Designing a minibinder against the bacterial ferric uptake regulation protein

Target sequence: METVEKLTKTLRSHGMKITPQRLMIFKILENNTSHPSAEDVYKKVKKIYPAVSFTTIYKTLETLKELGEVKELTIDEDRKHYDPNTNIHHHVICSACKKILDIFEDFSSHIQLPDFVNKDYTVTGFQISFYGTCKKCN

Starting binder: QEIYMISIEFKDFSVLIFYSNGKYEIYIFPNGGEDDFSYEKNIKSLEEAFKLAIEEILKKAKDYGISYDEEELEEKFEKNKGKFIYQ

Computed backbone of the complex, before any changes:
């Protein structure tokens, strides 16, 4: 995700207003590594701005996704998570507590593509999702 | 990675104050957010953030032809000081 300054300029150039609620969402996401759901963001904004609707939160997050400023993570089957780090990288989820951690290791030397994929495709990347149970939940 | 934030409402102004990594940022939204916001970053103390926000509110009010009581405005910010420091 771009800086809040750059993001506000981009949104204004598309004729969108920068409301206090939208600004709070941007600040919550900026450099966020906790992979928040829309509910997580909603709870934080609601503490400061009780009149905020969940629909406002969800629509703002979906707009940021459409602009390429966040990525949607579907590693948790029960709810969407959002990742402000849009560079390709890997994740692990705990099936019990649903905590998601970033994995920045390069697995390229450990991956061999099938010959038919190598023949017919120019592969530009891959993304690994690890599933398990963290030590605290074990 | 925790961001501390508070909202201060005074008349038609909304002020958001954020604290992260030893520094403050402020955003001042005039006219209920209908007008463009004012912004300042890299503020070293909450007292300075309050001063900058109060100065901007008084400046914008003057542009609108409105005179606010500076003591009332200072009291509003002082009431919110304890909420921010304890977070």
């Amino acid at each position: 995700m771009e800086t809040v300054e750059k993001l506000t300029k981009t949104l204004r150039s598309h004729g969108m207003k920068i409301t206090p609620q939208r600004l709070m969402i941007f600040k919550i996401l900026e450099n966020n590594t906790s992979h928040p759901s829309a509910e997580d963001v909603y709870k934080k904004v609601k503490k400061i701005y009780p009149a905020v609707s969940f629909t406002t939160i969800y629509k703002t997050l979906e707009t940021l996704k459409e602009l390429g400023e966040v990525k949607e993570l579907t590693i948790d089957e029960d709810r969407k998570h959002y990742d402000p780090n849009t560079n390709i990288h890997h994740h692990v989820i705990c099936s019990a507590c649903k905590k998601i951690l970033d994995i920045f290791e390069d697995f390229s030397s450990h991956i061999q593509l099938p010959d038919f994929v190598n023949k017919d495709y120019t592969v530009t990347g891959f993304q690994i999702s690890f599933y398990g149970t963290c030590k605290k939940c074990n | 990675q925790e961001i501390y934030m508070i909202s201060i409402e005074f008349k038609d102004f909304s002020v958001l104050i954020f604290y992260s990594n030893g520094k403050y940022e402020i955003y001042i939204f005039p006219n209920g957010g209908e007008d463009d916001f004012s912004y300042e970053k890299n503020i070293k103390s909450l007292e300075e953030a309050f001063k900058l926000a109060i100065e901007e509110i008084l400046k914008k009010a003057k542009d609108y032809g409105i005179s606010y009581d500076e003591e009332e405005l200072e009291e509003k910010f002082e009431k919110n000081k304890g909420k921010f420091i304890y977070q």

All structures and outcomes here were computed, with a predicted interface score, rather than an experiment, judging each change.

Round 1. The swap F29S replaced a ring on the binder's third strand that rested against target Thr19, Pro20 and Leu23. The variant was far inferior to the starting design by the score. No reliable pose emerged, which suggested that the ring's nonpolar surface helped to seat the binder.

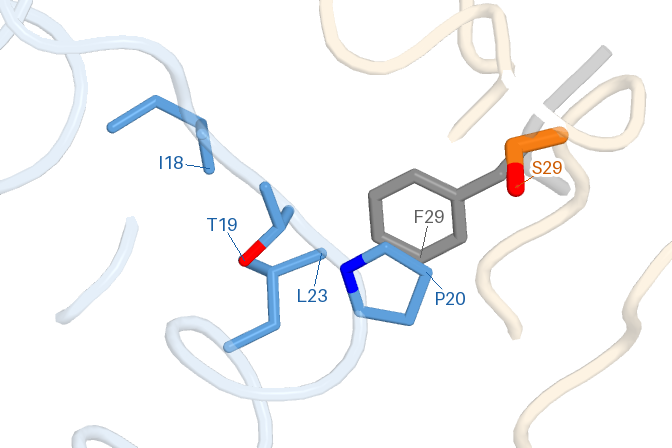
F29S near target Ile18, Thr19, Pro20 and Leu23, with the old side chain gray, the new one orange and target residues blue. In every panel, a dashed line is a polar contact in that particular model; some don't hold up in repeat predictions, and the text doesn't count them.

Round 2. S20R altered a serine on the second strand that had no lasting contact with the target. By the score it was superior, and it became the parent sequence, the design on which later swaps were made. Arg20 formed a salt bridge with target Glu30 and hydrogen bonds to the backbone of Lys27 and Glu30. Binder Phe18 also gained target Met24, and binder Phe37 gained Thr8. Arginine's length and charge probably let it reach partners that serine could not.

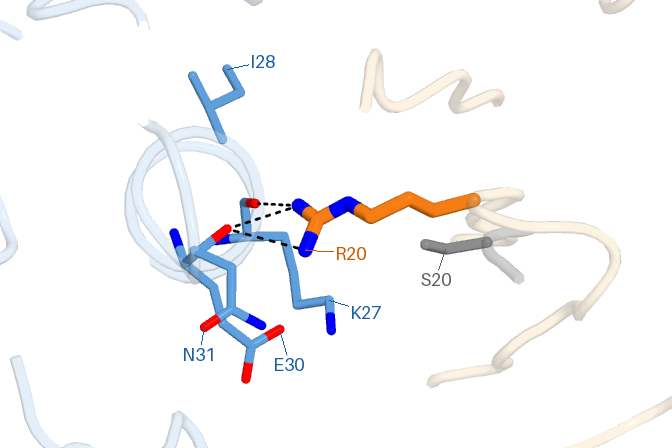
S20R beside target Lys27, Ile28, Glu30 and Asn31.

Round 3. R20H exchanged the arginine that held target Glu30 and the Lys27 backbone. The score rated it inferior, so arginine stayed. His20 kept no stable contact, and binder Phe18 lost target Met24. Shorter and mostly uncharged, histidine apparently shared serine's limitations.

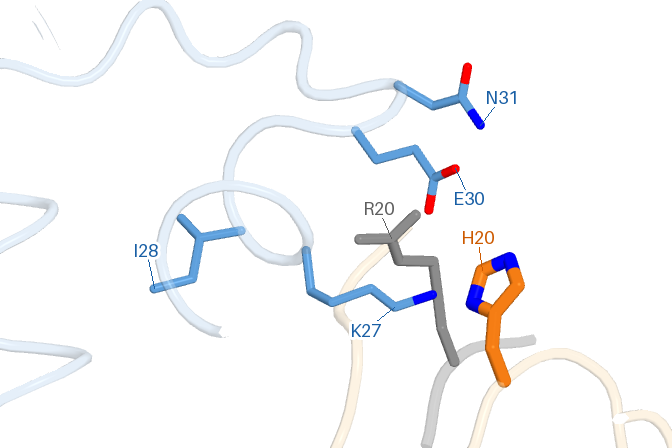
R20H with target Lys27, Ile28, Glu30 and Asn31.

Round 4. S7M changed a first-strand serine that lay against target Tyr49. This variant proved superior by the score and took over as the parent sequence. Met7 kept Tyr49 and also reached target Pro20, so its flexible, nonpolar chain probably covered more of this hydrophobic patch.

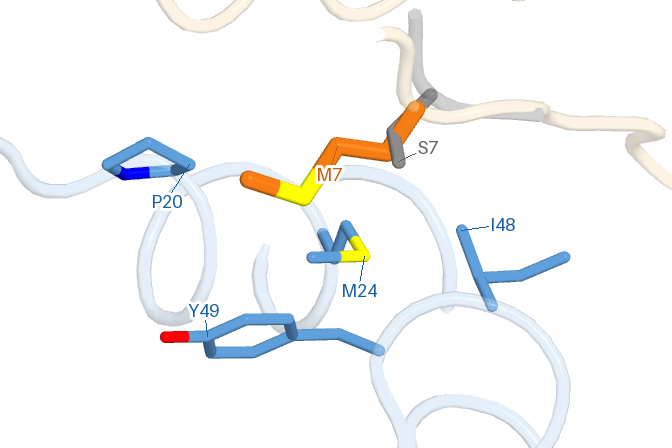
S7M among target Pro20, Met24, Ile48 and Tyr49.

Round 5. F29S was tried on the updated parent sequence, where the ring still met target Thr19, Pro20 and Leu23. The result was far inferior by the score. Ser29 made no persistent contact, binder Phe18 lost target Leu23, and binder Glu25 came near the like charge of target Glu5. The additions at positions 7 and 20 evidently could not make up for the missing ring.

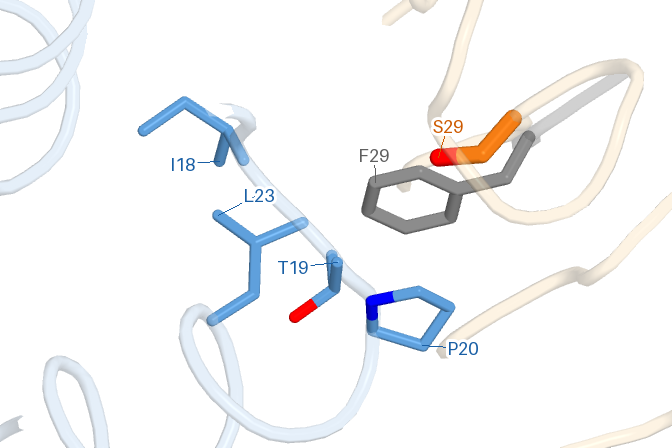
F29S next to target Ile18, Thr19, Pro20 and Leu23.

Round 6. E25H replaced a third-strand glutamate that formed a salt bridge with target Lys27. On the score, it was far inferior to the parent sequence. His25 still hydrogen-bonded to Lys27, but binder Glu2 lost its salt bridge to target Lys44 and binder Phe37 left Thr8. A neutral hydrogen bond seemed a poor substitute for a charge pair.

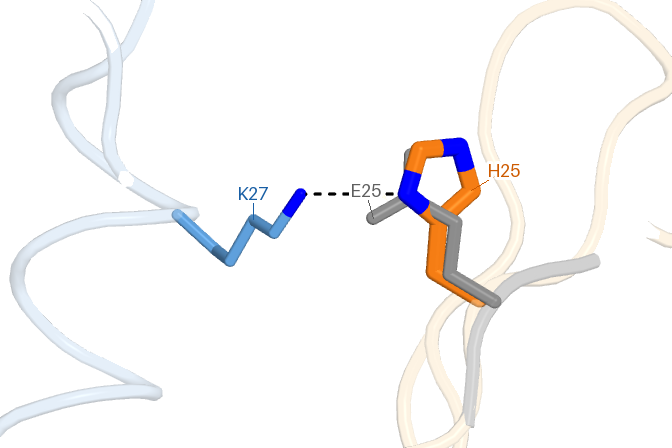
E25H and target Lys27.

Round 7. E25K reversed the charge of the same glutamate, the partner of target Lys27. It was inferior by the score, and Glu25 remained. Lys25 only grazed Lys27, while binder Phe37 lost target Thr8 and binder Lys41 lost its salt bridge to Glu5. Both swaps pointed to a need for negative charge here. Lysine may have cost less than histidine because binder Asp35 gained a salt bridge to target Lys17 and binder Asp36 met Ile18.

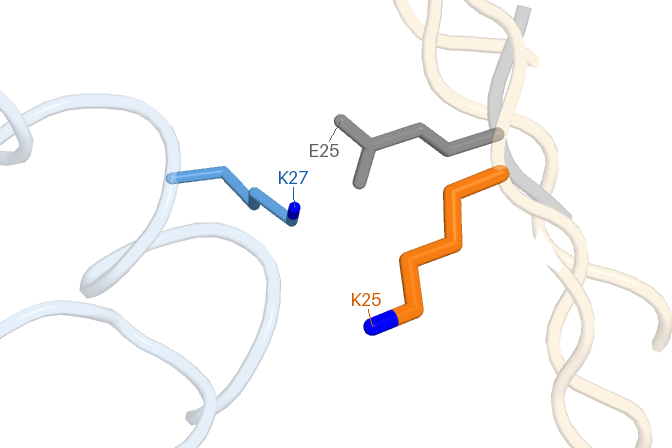
E25K and target Lys27.

Round 8. D35G removed the side chain of a loop aspartate that had no consistent target contact. The score placed it superior, making it the new parent sequence. The backbone of Gly35 hydrogen-bonded to target Arg12. Glycine allows backbone angles that other residues resist, and may have let the loop settle more comfortably.

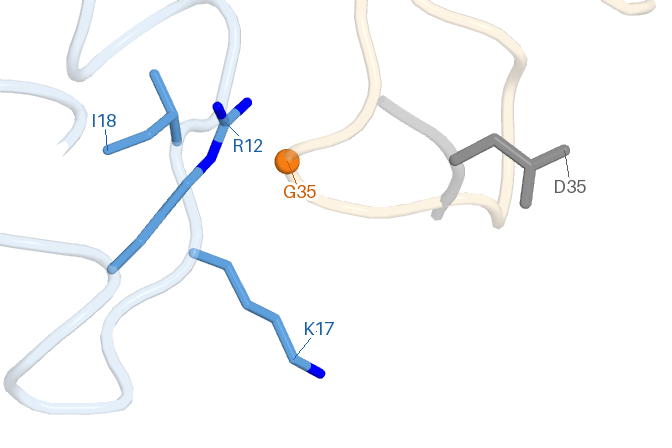
D35G near target Arg12, Lys17 and Ile18, with the old binder laid onto the new pose.

Round 9. I3L changed a loop isoleucine that touched target Lys27 and made a backbone hydrogen bond to Lys44. The variant was about level by the score and was not carried forward. Leu3 met Lys27 and Ile28, but the hydrogen bond disappeared, as did binder Glu2's salt bridge to Lys44. A similarly sized aliphatic side chain apparently served about as well.

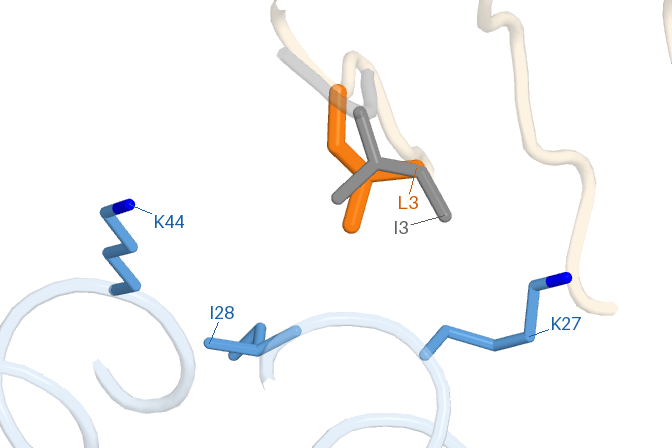
I3L beside target Lys27, Ile28 and Lys44.

Round 10. F18W enlarged a second-strand ring that lay across target Leu23, Met24 and Lys27. By the score, the variant was far inferior. Trp18 retained only Lys27. Binder Ile3 lost target Lys27, binder Arg20 lost its bond to the Glu30 backbone, and binder Glu2 parted from Lys44. The indole was probably too bulky to fit without displacing its neighbors.

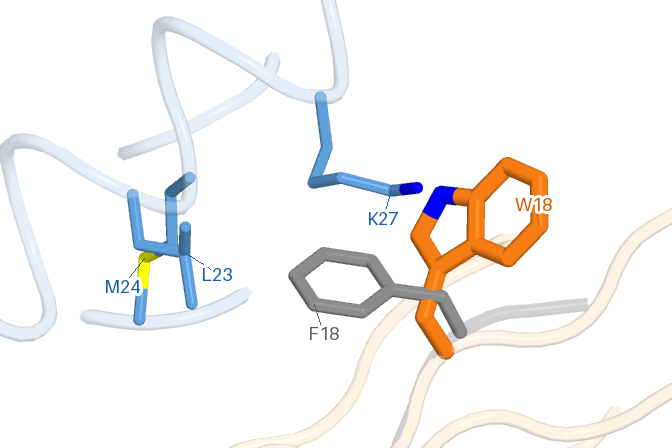
F18W against target Leu23, Met24 and Lys27.

Round 11. Y27Q replaced a third-strand tyrosine in contact with target Leu23 and Lys27. It came out far inferior by the score. The model could not place the binder with confidence, so the new contacts were unknown. Polar, flexible glutamine presumably lacked the broad face that the ring offered to leucine and the lysine's carbon chain.

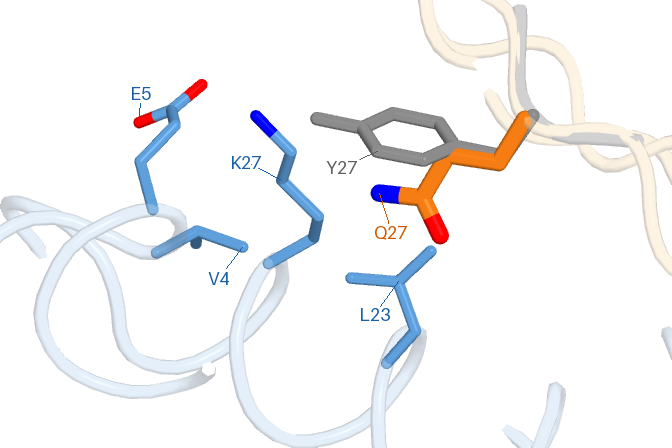
Y27Q near target Val4, Glu5, Leu23 and Lys27, with the variant laid onto the earlier design's pose.

Round 12. E34R reversed the charge of a loop glutamate that only brushed target Lys17. The score was essentially unchanged, and the parent sequence stood. Arg34 found no regular partner, and binder Gly35 lost its hydrogen bond to target Arg12. Position 34 seemed to contribute little.

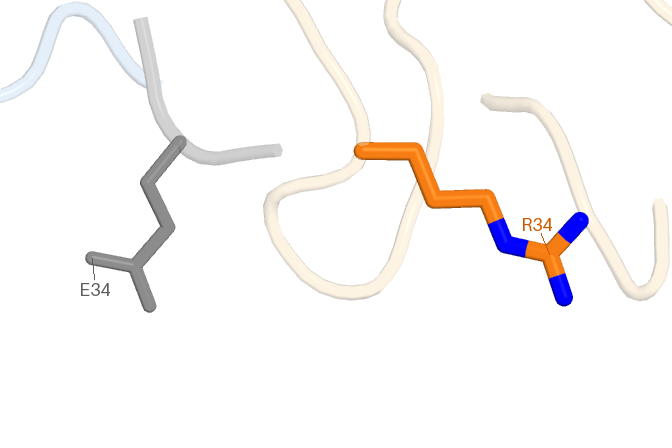
E34R, with the old binder laid onto the new pose and no target residue close enough to draw.

Round 13. E34K put lysine in place of that glutamate, with its marginal contact to target Lys17. It was on a par with the parent sequence by the score and was not kept. Lys34 had no lasting contact, and the bond from binder Gly35 to target Arg12 again vanished. Losing that bond twice without a clear penalty suggested that it did not by itself explain the gain from glycine.

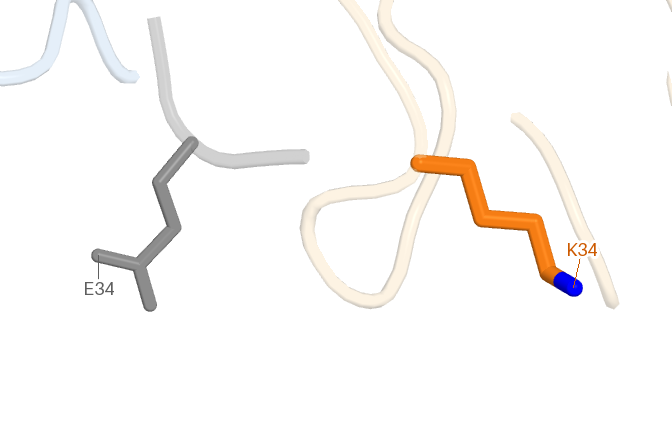
E34K, with the old binder laid onto the new pose and no target residue near enough to show.

Round 14. F37W enlarged a loop ring resting on target Thr8 and Ile18. The score judged it inferior. Trp37 touched the same two residues, so the contacts did not explain the decline.

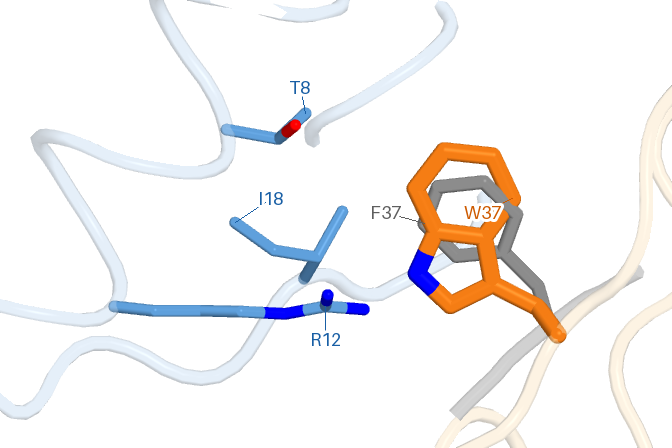
F37W among target Thr8, Arg12 and Ile18.

Round 15. E2D shortened a loop glutamate that formed a salt bridge with target Lys44. The two designs were comparable by the score, and glutamate stayed. Asp2 held no steady contact, perhaps for lack of reach. The bridge thus appeared dispensable, and its loss was unlikely to explain the declines in rounds 6 and 10.

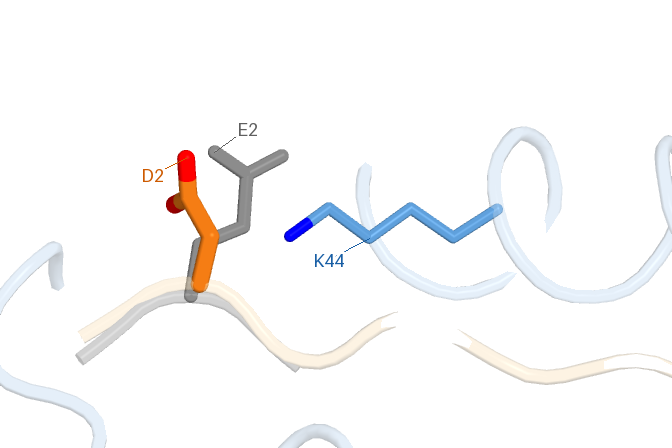
E2D and target Lys44.

Round 16. I3W replaced the isoleucine that touched target Lys27 and hydrogen-bonded through its backbone to Lys44. The variant was inferior by the score. Trp3 lay against Ile28 and Lys44 instead. Binder Met5 traded target Ile28 for Lys27, binder Leu16 lost Pro20, and binder Glu2 lost its salt bridge. Since leucine had been tolerated, tryptophan's bulk probably disturbed the surrounding packing.

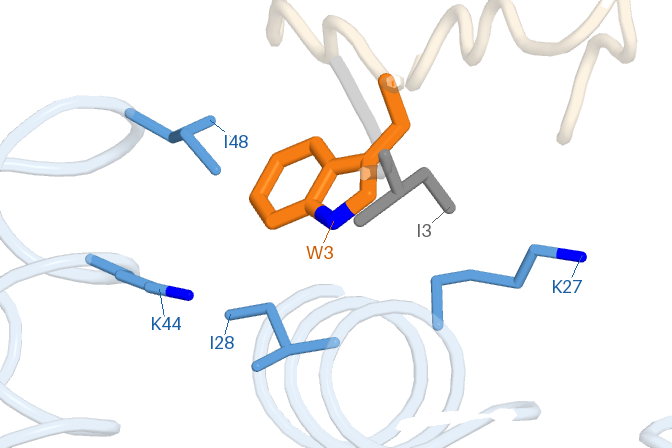
I3W with target Lys27, Ile28, Lys44 and Ile48.

The best design was the parent sequence from round 8, carrying S20R, S7M and D35G. It was far superior to the starting binder by the score, and its interface was predicted with confidence.

Final binder: QEIYMIMIEFKDFSVLIFYRNGKYEIYIFPNGGEGDFSYEKNIKSLEEAFKLAIEEILKKAKDYGISYDEEELEEKFEKNKGKFIYQ

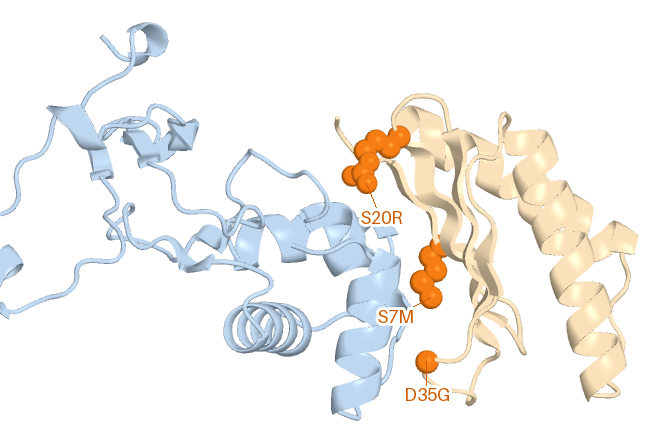
The whole final complex, with the target pale blue, the binder pale orange and the side chains that differ from the start as orange spheres.

Overall, the predictions favored a nonpolar sheet face laid over target Pro20, Leu23, Met24 and the carbon chain of Lys27. Binder Phe18, Tyr27 and Phe29 appeared to carry this contact, alongside Met5 and Leu16, which were never varied. Methionine at binder position 7 extended the coverage between target Pro20 and Tyr49, while position 3 suited isoleucine or leucine and position 37 suited phenylalanine.

Around that core, the predictions favored arginine at binder position 20 for target Glu30, glutamate at 25 for target Lys27, and glycine in the loop at 35. Binder positions 2 and 34 tolerated the swaps tried. The changes to avoid for predicted binding were polar replacements for the rings at 27 and 29, loss of the charge at 20 or 25, and tryptophan at 3, 18 or 37.